# Side chains at the interface of a minibinder and EPAC-1

The starting design was a helical minibinder of 118 residues, set against Rap guanine nucleotide exchange factor 1 (epac-1) from Caenorhabditis elegans. All structures and outcomes here were computed, and none was tested by experiment.

Target sequence: CGYSVMAGKAEKILEYVLETRIDALGDDISELDVFVEDFILTHDAFMPDNTVCNFLKSYYFRTPYRATRDSITDSCTEEVRCKRRVVQFVYVWCSLLRVNFFLNPVTNSFVEELFCHVIDDRKRLGGMEDILTRIGSIR

Starting binder: DPEERIKLWEEALRLDPEDPFALWRLAQAYLGKGQHDRALDVLEKALSIDPDDPYVWWFMGHVYRRMGRLEKAAEHFERAVELAPDDELYLKFLAEVYEELGRKEEAEKLYRRARELY

Predicted structure:
Amino acid sequence: CGYSVMAGKAEKILEYVLETRIDALGDDISELDVFVEDFILTHDAFMPDNTVCNFLKSYYFRTPYRATRDSITDSCTEEVRCKRRVVQFVYVWCSLLRVNFFLNPVTNSFVEELFCHVIDDRKRLGGMEDILTRIGSIR
Amino acid sequence: DPEERIKLWEEALRLDPEDPFALWRLAQAYLGKGQHDRALDVLEKALSIDPDDPYVWWFMGHVYRRMGRLEKAAEHFERAVELAPDDELYLKFLAEVYEELGRKEEAEKLYRRARELY
């Protein structure tokens, strides 16, 4: 159970990054958040790459419910926001690690998988064009 | 788990002592464990192989920054900027360290340079 508590802490940190820090980042990497930088450069000690990728995939597919208050359009907007956050995080991750991101088979393979998910989701969700452009620029 | 990853990269380096990816991964692993001197030792080996690699200079700057050695961090980030003067990432990190050192005018010049690259 000590292991489970530590795993929960790491996921909460990454969730915090996705929900509070990643939206403030635009295309301009020069305004990169120090908290995000530190997480990306040190996470291996407490959250291995495959664990990060698994959490990102789980977050990517979230469909927040607001059925009692908002229309289906608002629900789709929130779903797309989760996808945008994941792709933006991966973009920052790649930008900081440069060639070392792609030499790592775990992260390289994850980008390929994520790209396929974005293509599939574009078929049923509007507002995916910027996300597709961003993931395509990563390769 | 982290100790097994270090052993993995140390084994890879026994097979190919100049593998730049393995050197970087080992340095990253040491940094994540707070073993800053060991991370620097590995990064110095990487510089002996390619002394003009701005990414290695940048990563050493980051290690010094985590140690609180801000003037050393600036020196290494300065070298990265010198080697790649139009790289917005290196400009940003140098500007951040200048701010931490209280050199706000120098930081602002670098932030402006980084924005002008777009």
């Amino acid at each position: 159970c000590g292991y489970s508590v530590m795993a929960g802490k790491a996921e909460k940190i990454l969730e915090y990054v996705l929900e509070t820090r990643i939206d403030a980042l635009g295309d301009d990497i020069s305004e990169l958040d120090v908290f995000v930088e530190d997480f990306i450069l040190t996470h291996d000690a407490f959250m291995p790459d495959n664990t990060v990728c698994n959490f990102l995939k789980s977050y990517y597919f979230r469909t927040p419910y607001r059925a009692t208050r908002d229309s289906i359009t608002d629900s789709c907007t929130e779903e797309v926001r989760c996808k945008r956050r994941v792709v933006q995080f991966v973009y920052v991750w790649c930008s900081l690690l440069r060639v070392n991101f792609f030499l790592n088979p775990v992260t390289n393979s994850f980008v390929e998988e994520l790209f396929c998910h974005v293509i599939d989701d574009r078929k049923r969700l509007g507002g995916m064009e910027d996300i597709l452009t961003r993931i395509g620029s990563i390769r | 788990d982290p100790e097994e990853r270090i052993k993995l990269w140390e084994e890879a380096l026994r097979l190919d002592p100049e593998d730049p990816f393995a050197l970087w991964r080992l340095a990253q692993a040491y940094l994540g464990k707070g073993q800053h001197d060991r991370a620097l030792d590995v990064l110095e080996k990487a510089l002996s192989i390619d002394p003009d690699d701005p990414y290695v200079w940048w990563f050493m700057g980051h290690v010094y920054r985590r140690m609180g050695r801000l003037e050393k961090a600036a020196e290494h980030f300065e070298r990265a900027v010198e080697l790649a003067p139009d790289d917005e990432l290196y400009l940003k990190f140098l500007a951040e360290v200048y701010e931490e050192l209280g050199r706000k005018e120098e930081a602002e010049k670098l932030y402006r340079r980084a924005r002008e690259l777009y």

Binder helices 1, 2, 4 and 6 faced the target. Aromatic side chains covered target L41, L96 and L97, while arginines paired with target E37, D38, D44 and D49.

Each variant was built on, and compared with, the best design so far, called the reference. All mutations were in the binder, and target residues are always labelled as such.

## 1. Q28->H and K92->L

Q28, in helix 2, grazed target I40 and L41, while K92, in helix 6, lay against target I29 and L32. When the binder underwent both mutations, the complex was predicted to form far less readily. No reliable pose emerged, and the two effects could not be separated. The start remained the reference.

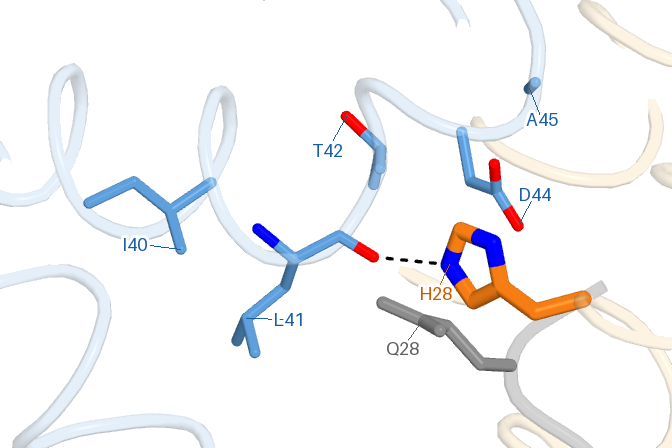
Q28->H beside target I40, L41 and D44, with the old side chain gray, the new one orange and target residues blue. Each close-up shows one of several predicted models, with close polar atoms joined by dashes; the text counts only contacts that most of the models share.

## 2. R5->Y and D87->L

R5, in helix 1, held target D44 through packing, a salt bridge and a backbone hydrogen bond. Loop residue D87 paired with target R98. Owing to these mutations, the modelled complex weakened greatly, and both were dropped. The binder could not be placed with confidence. Neither replacement carried a charge, so losing either salt bridge may have been responsible.

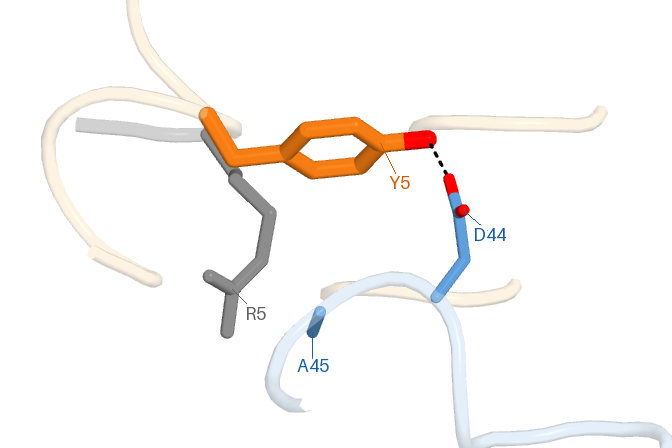
R5->Y near target D44 and A45, with the old binder overlaid on the new pose.

## 3. Q28->R and Y118->K

Q28 only brushed target I40 and L41, and Y118, at the chain's end, had no lasting partner. The mutations left the binder's predicted hold tighter, and this variant became the reference.

R28 packed against target L41 and hydrogen-bonded to target H43 and the backbone of target I40 and L41. K118 formed a salt bridge with target D28, although binder W58 lost contact with target L96. Arginine's reach and lysine's charge both plausibly helped, but neither was tested alone.

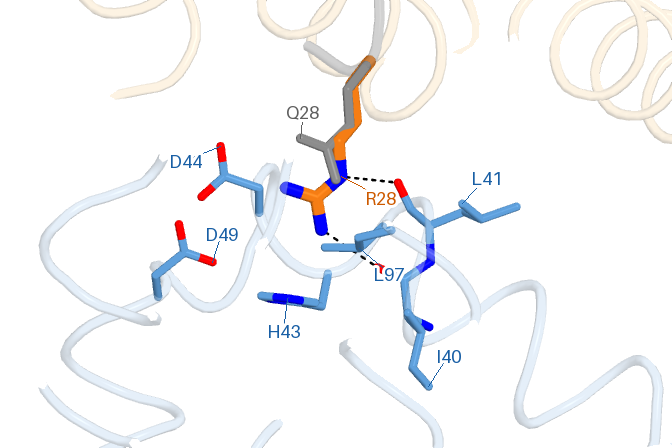
Q28->R with target I40, L41, H43 and D44.

## 4. H62->I

H62, in helix 4, rested on target L41. Our calculations indicated that isoleucine there strongly disfavored complex formation, so histidine stayed. There was no trustworthy pose to inspect. Isoleucine branches close to the backbone, and that shape may have fitted poorly despite the nonpolar partner.

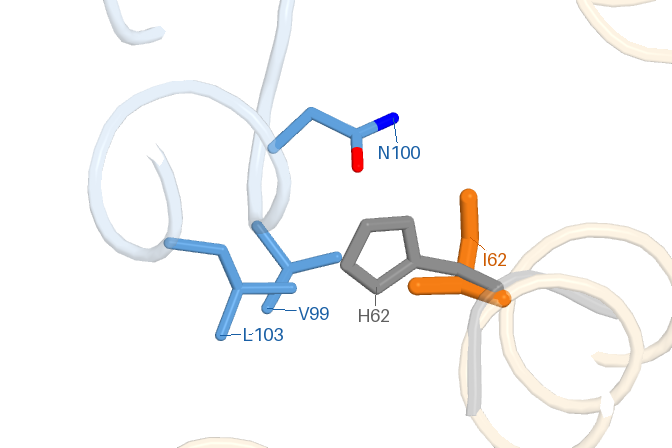
H62->I with target V99, N100 and L103, the old binder overlaid on the new pose.

## 5. K92->W

In the reference, K92 touched target S30 and L32, hydrogen-bonded to the latter's backbone and paired with target E37. For K92->W, predicted binding was far lower, and the mutation was discarded. The binder's position became uncertain. A bulky, neutral ring probably could not replace a slender, flexible side chain along this target loop.

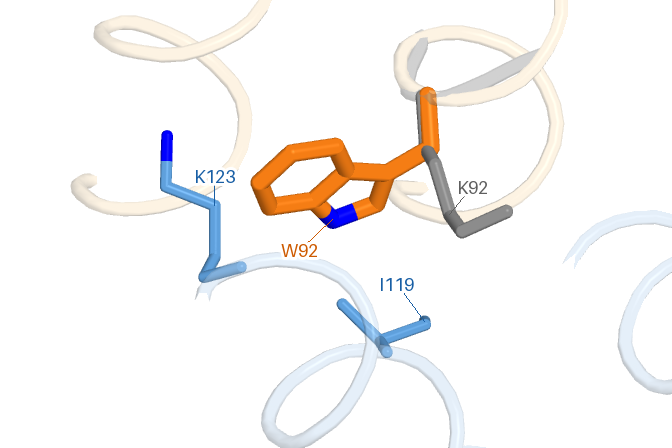
K92->W with target I119 and K123, the old binder overlaid on the new pose.

## 6. H62->M

This variant also replaced the histidine lying on target L41. Adding methionine was expected to make binding tighter, and the mutation was carried forward. M62 touched the same leucine, so the contacts alone did not explain the gain. An unbranched, flexible nonpolar chain may have settled against it better than histidine or isoleucine could.

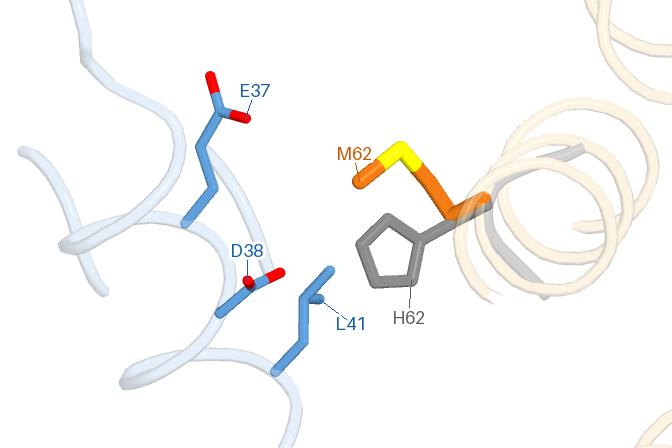
H62->M beside target E37, D38 and L41.

## 7. R66->V

R66, in helix 4, formed a salt bridge with target D38. When the binder took valine there, the complex was predicted to form much less readily, and the reference stood. No dependable arrangement was found. Valine had neither the charge nor the length to engage the aspartate, which likely accounted for the loss.

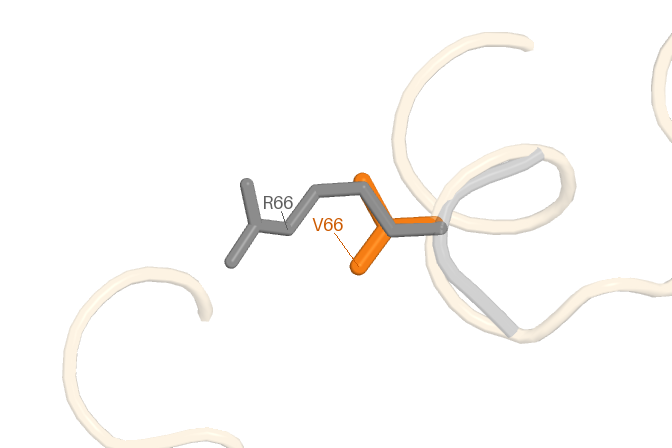
R66->V, with the old binder overlaid on the new pose.

## 8. P2->N

P2, at the start of helix 1, made light contact with target A45. Owing to P2->N, the computed complex weakened sharply, so proline was kept. The pose was unreliable, and so faint a contact did not explain so large an effect.

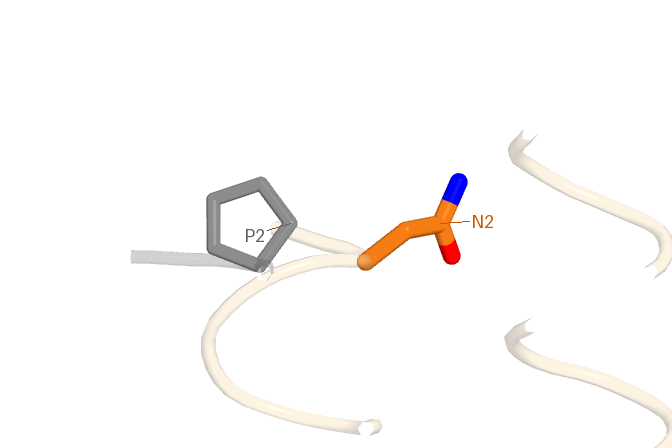
P2->N, with the old binder superimposed on the new pose.

## 9. E96->Q

E96, in helix 6, placed its negative charge near that of target E37. Glutamine left the predicted hold about as it was, and the reference was unchanged.

Q96 skimmed target L32, V34 and E37. Among other shifts, binder R65 gained a salt bridge to target E37, while K92 lost its own, along with its hydrogen bond to target L32. Any relief from repulsion was apparently small or offset.

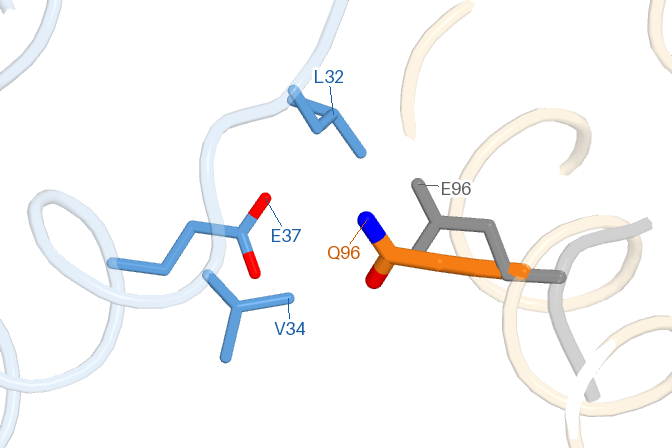
E96->Q beside target L32, V34 and E37.

## 10. L89->D

L89, in helix 6, nestled against target I29, S95 and L96. The calculations indicated that aspartate heavily disfavored complex formation, and it was not retained. No convincing pose remained. Burying a short, charged side chain against this largely nonpolar patch was probably costly.

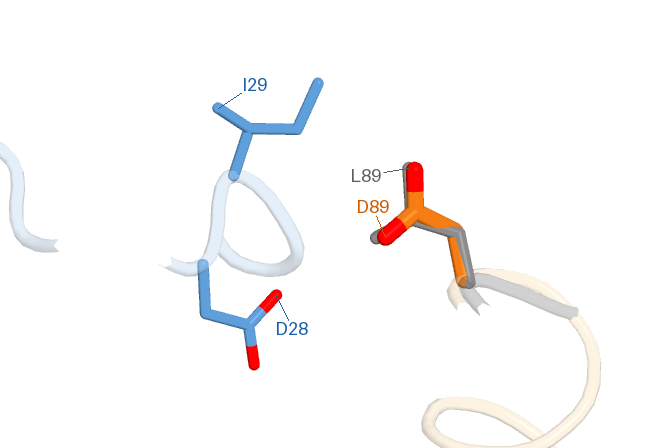
L89->D with target D28 and I29, the old binder overlaid on the new pose.

## 11. E96->R

E96 still sat close to the like charge of target E37. For E96->R, predicted binding was far higher, and this variant became the reference.

R96 formed a salt bridge with target E37 and leaned on target L32. Binder K92 exchanged its bonds to those residues for hydrogen bonds to target S30, and R65 met target V34. Since neutral glutamine had changed little, the gain likely came from added attraction and packing rather than from removing repulsion alone.

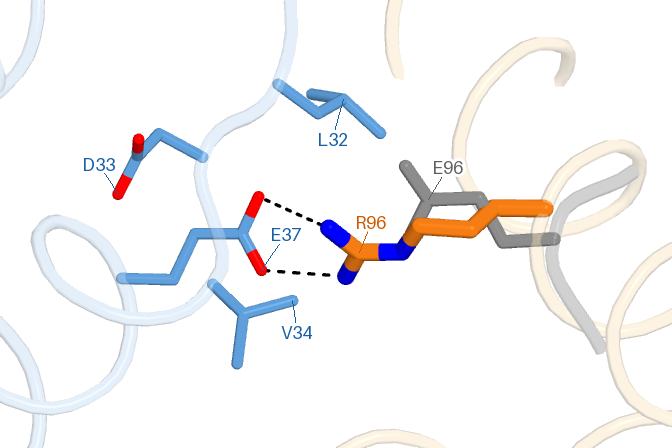
E96->R beside target L32, D33, V34 and E37.

## 12. P2->V and K118->Q

P2 lay against target A45, while K118 paired with target D28 and hydrogen-bonded to target S30. Adding both mutations was expected to make little difference to binding, and neither was adopted.

V2 preserved the packing, and Q118 kept the hydrogen bond without the salt bridge. Elsewhere, binder R25 lost its bridge to target D44 and R65 gained one to target E37. Set beside the asparagine result, this suggested that position 2 preferred a small nonpolar residue.

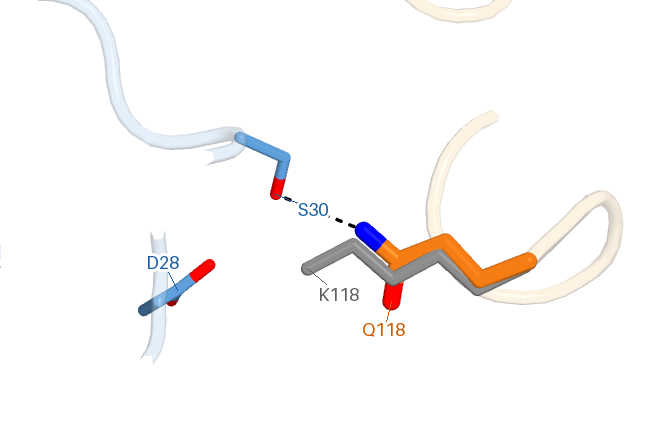
K118->Q beside target D28 and S30.

## 13. Y90->Q

Y90, in helix 6, only just reached target R98. When the binder underwent Y90->Q, the complex was predicted to form slightly less readily, so tyrosine stayed.

Q90 made the same marginal contact. Some packing was gained elsewhere, but binder Y55 lost its hydrogen bond to the backbone of target L96, and R25 its bridge to target D44. The small cost may therefore have been indirect.

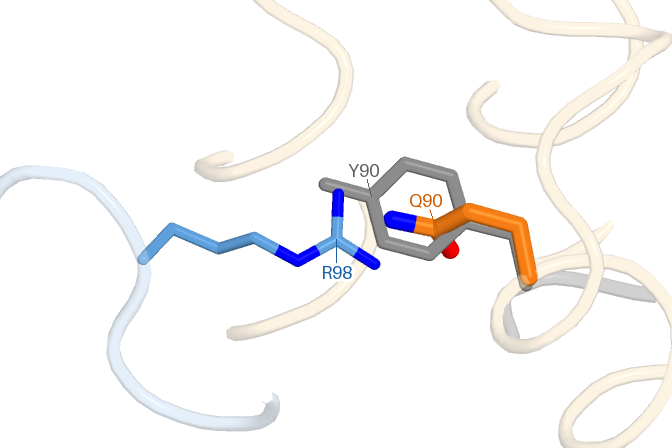
Y90->Q beside target R98.

## 14. F21->Y and L89->H

F21, in helix 2, covered target N100, L103 and N104, and L89 now touched target S95. With these mutations, the modelled complex stayed about as stable as before, and the reference was retained.

Both new residues kept those partners, while binder K118 lost its bonds and R65 gained a bridge to target D38. Tyrosine preserved the aromatic ring, and mostly neutral histidine presumably suited position 89 better than aspartate had.

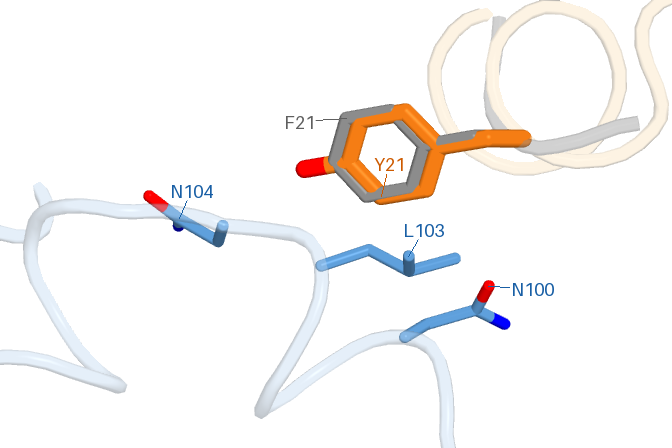
F21->Y beside target N100, L103 and N104.

## The best design and what the target favored

Variant 11 was best overall, with predicted binding far better than that of the start. It carried Q28->R, H62->M, E96->R and Y118->K.

Final binder: DPEERIKLWEEALRLDPEDPFALWRLARAYLGKGQHDRALDVLEKALSIDPDDPYVWWFMGMVYRRMGRLEKAAEHFERAVELAPDDELYLKFLARVYEELGRKEEAEKLYRRARELK

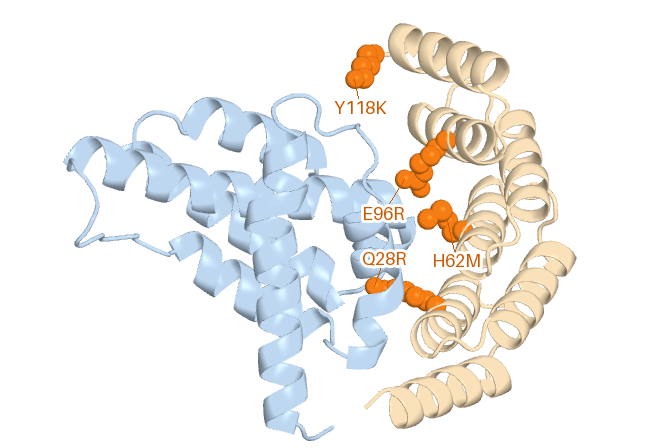
The final complex, with the target pale blue, the binder pale orange and side chains differing from the start as orange spheres.

The predictions favored long, positive side chains facing the target's acids: R96 at target E37 most clearly, R66 at target D38, and probably R5 at target D44. They also favored flexible methionine at position 62, which joined F59 on target L41 beside the hydrogen bonds of R28. Aromatic W24, Y55 and F93 covered target L96 and L97, though they were never varied. The charge at position 118 appeared dispensable.

The models argued against isoleucine at 62, valine at 66, tryptophan for K92, aspartate at 89, asparagine at 2, and removing the charges of R5 and D87 together. Overall, they preferred a well-fitted nonpolar center bordered by charges complementary to the target's.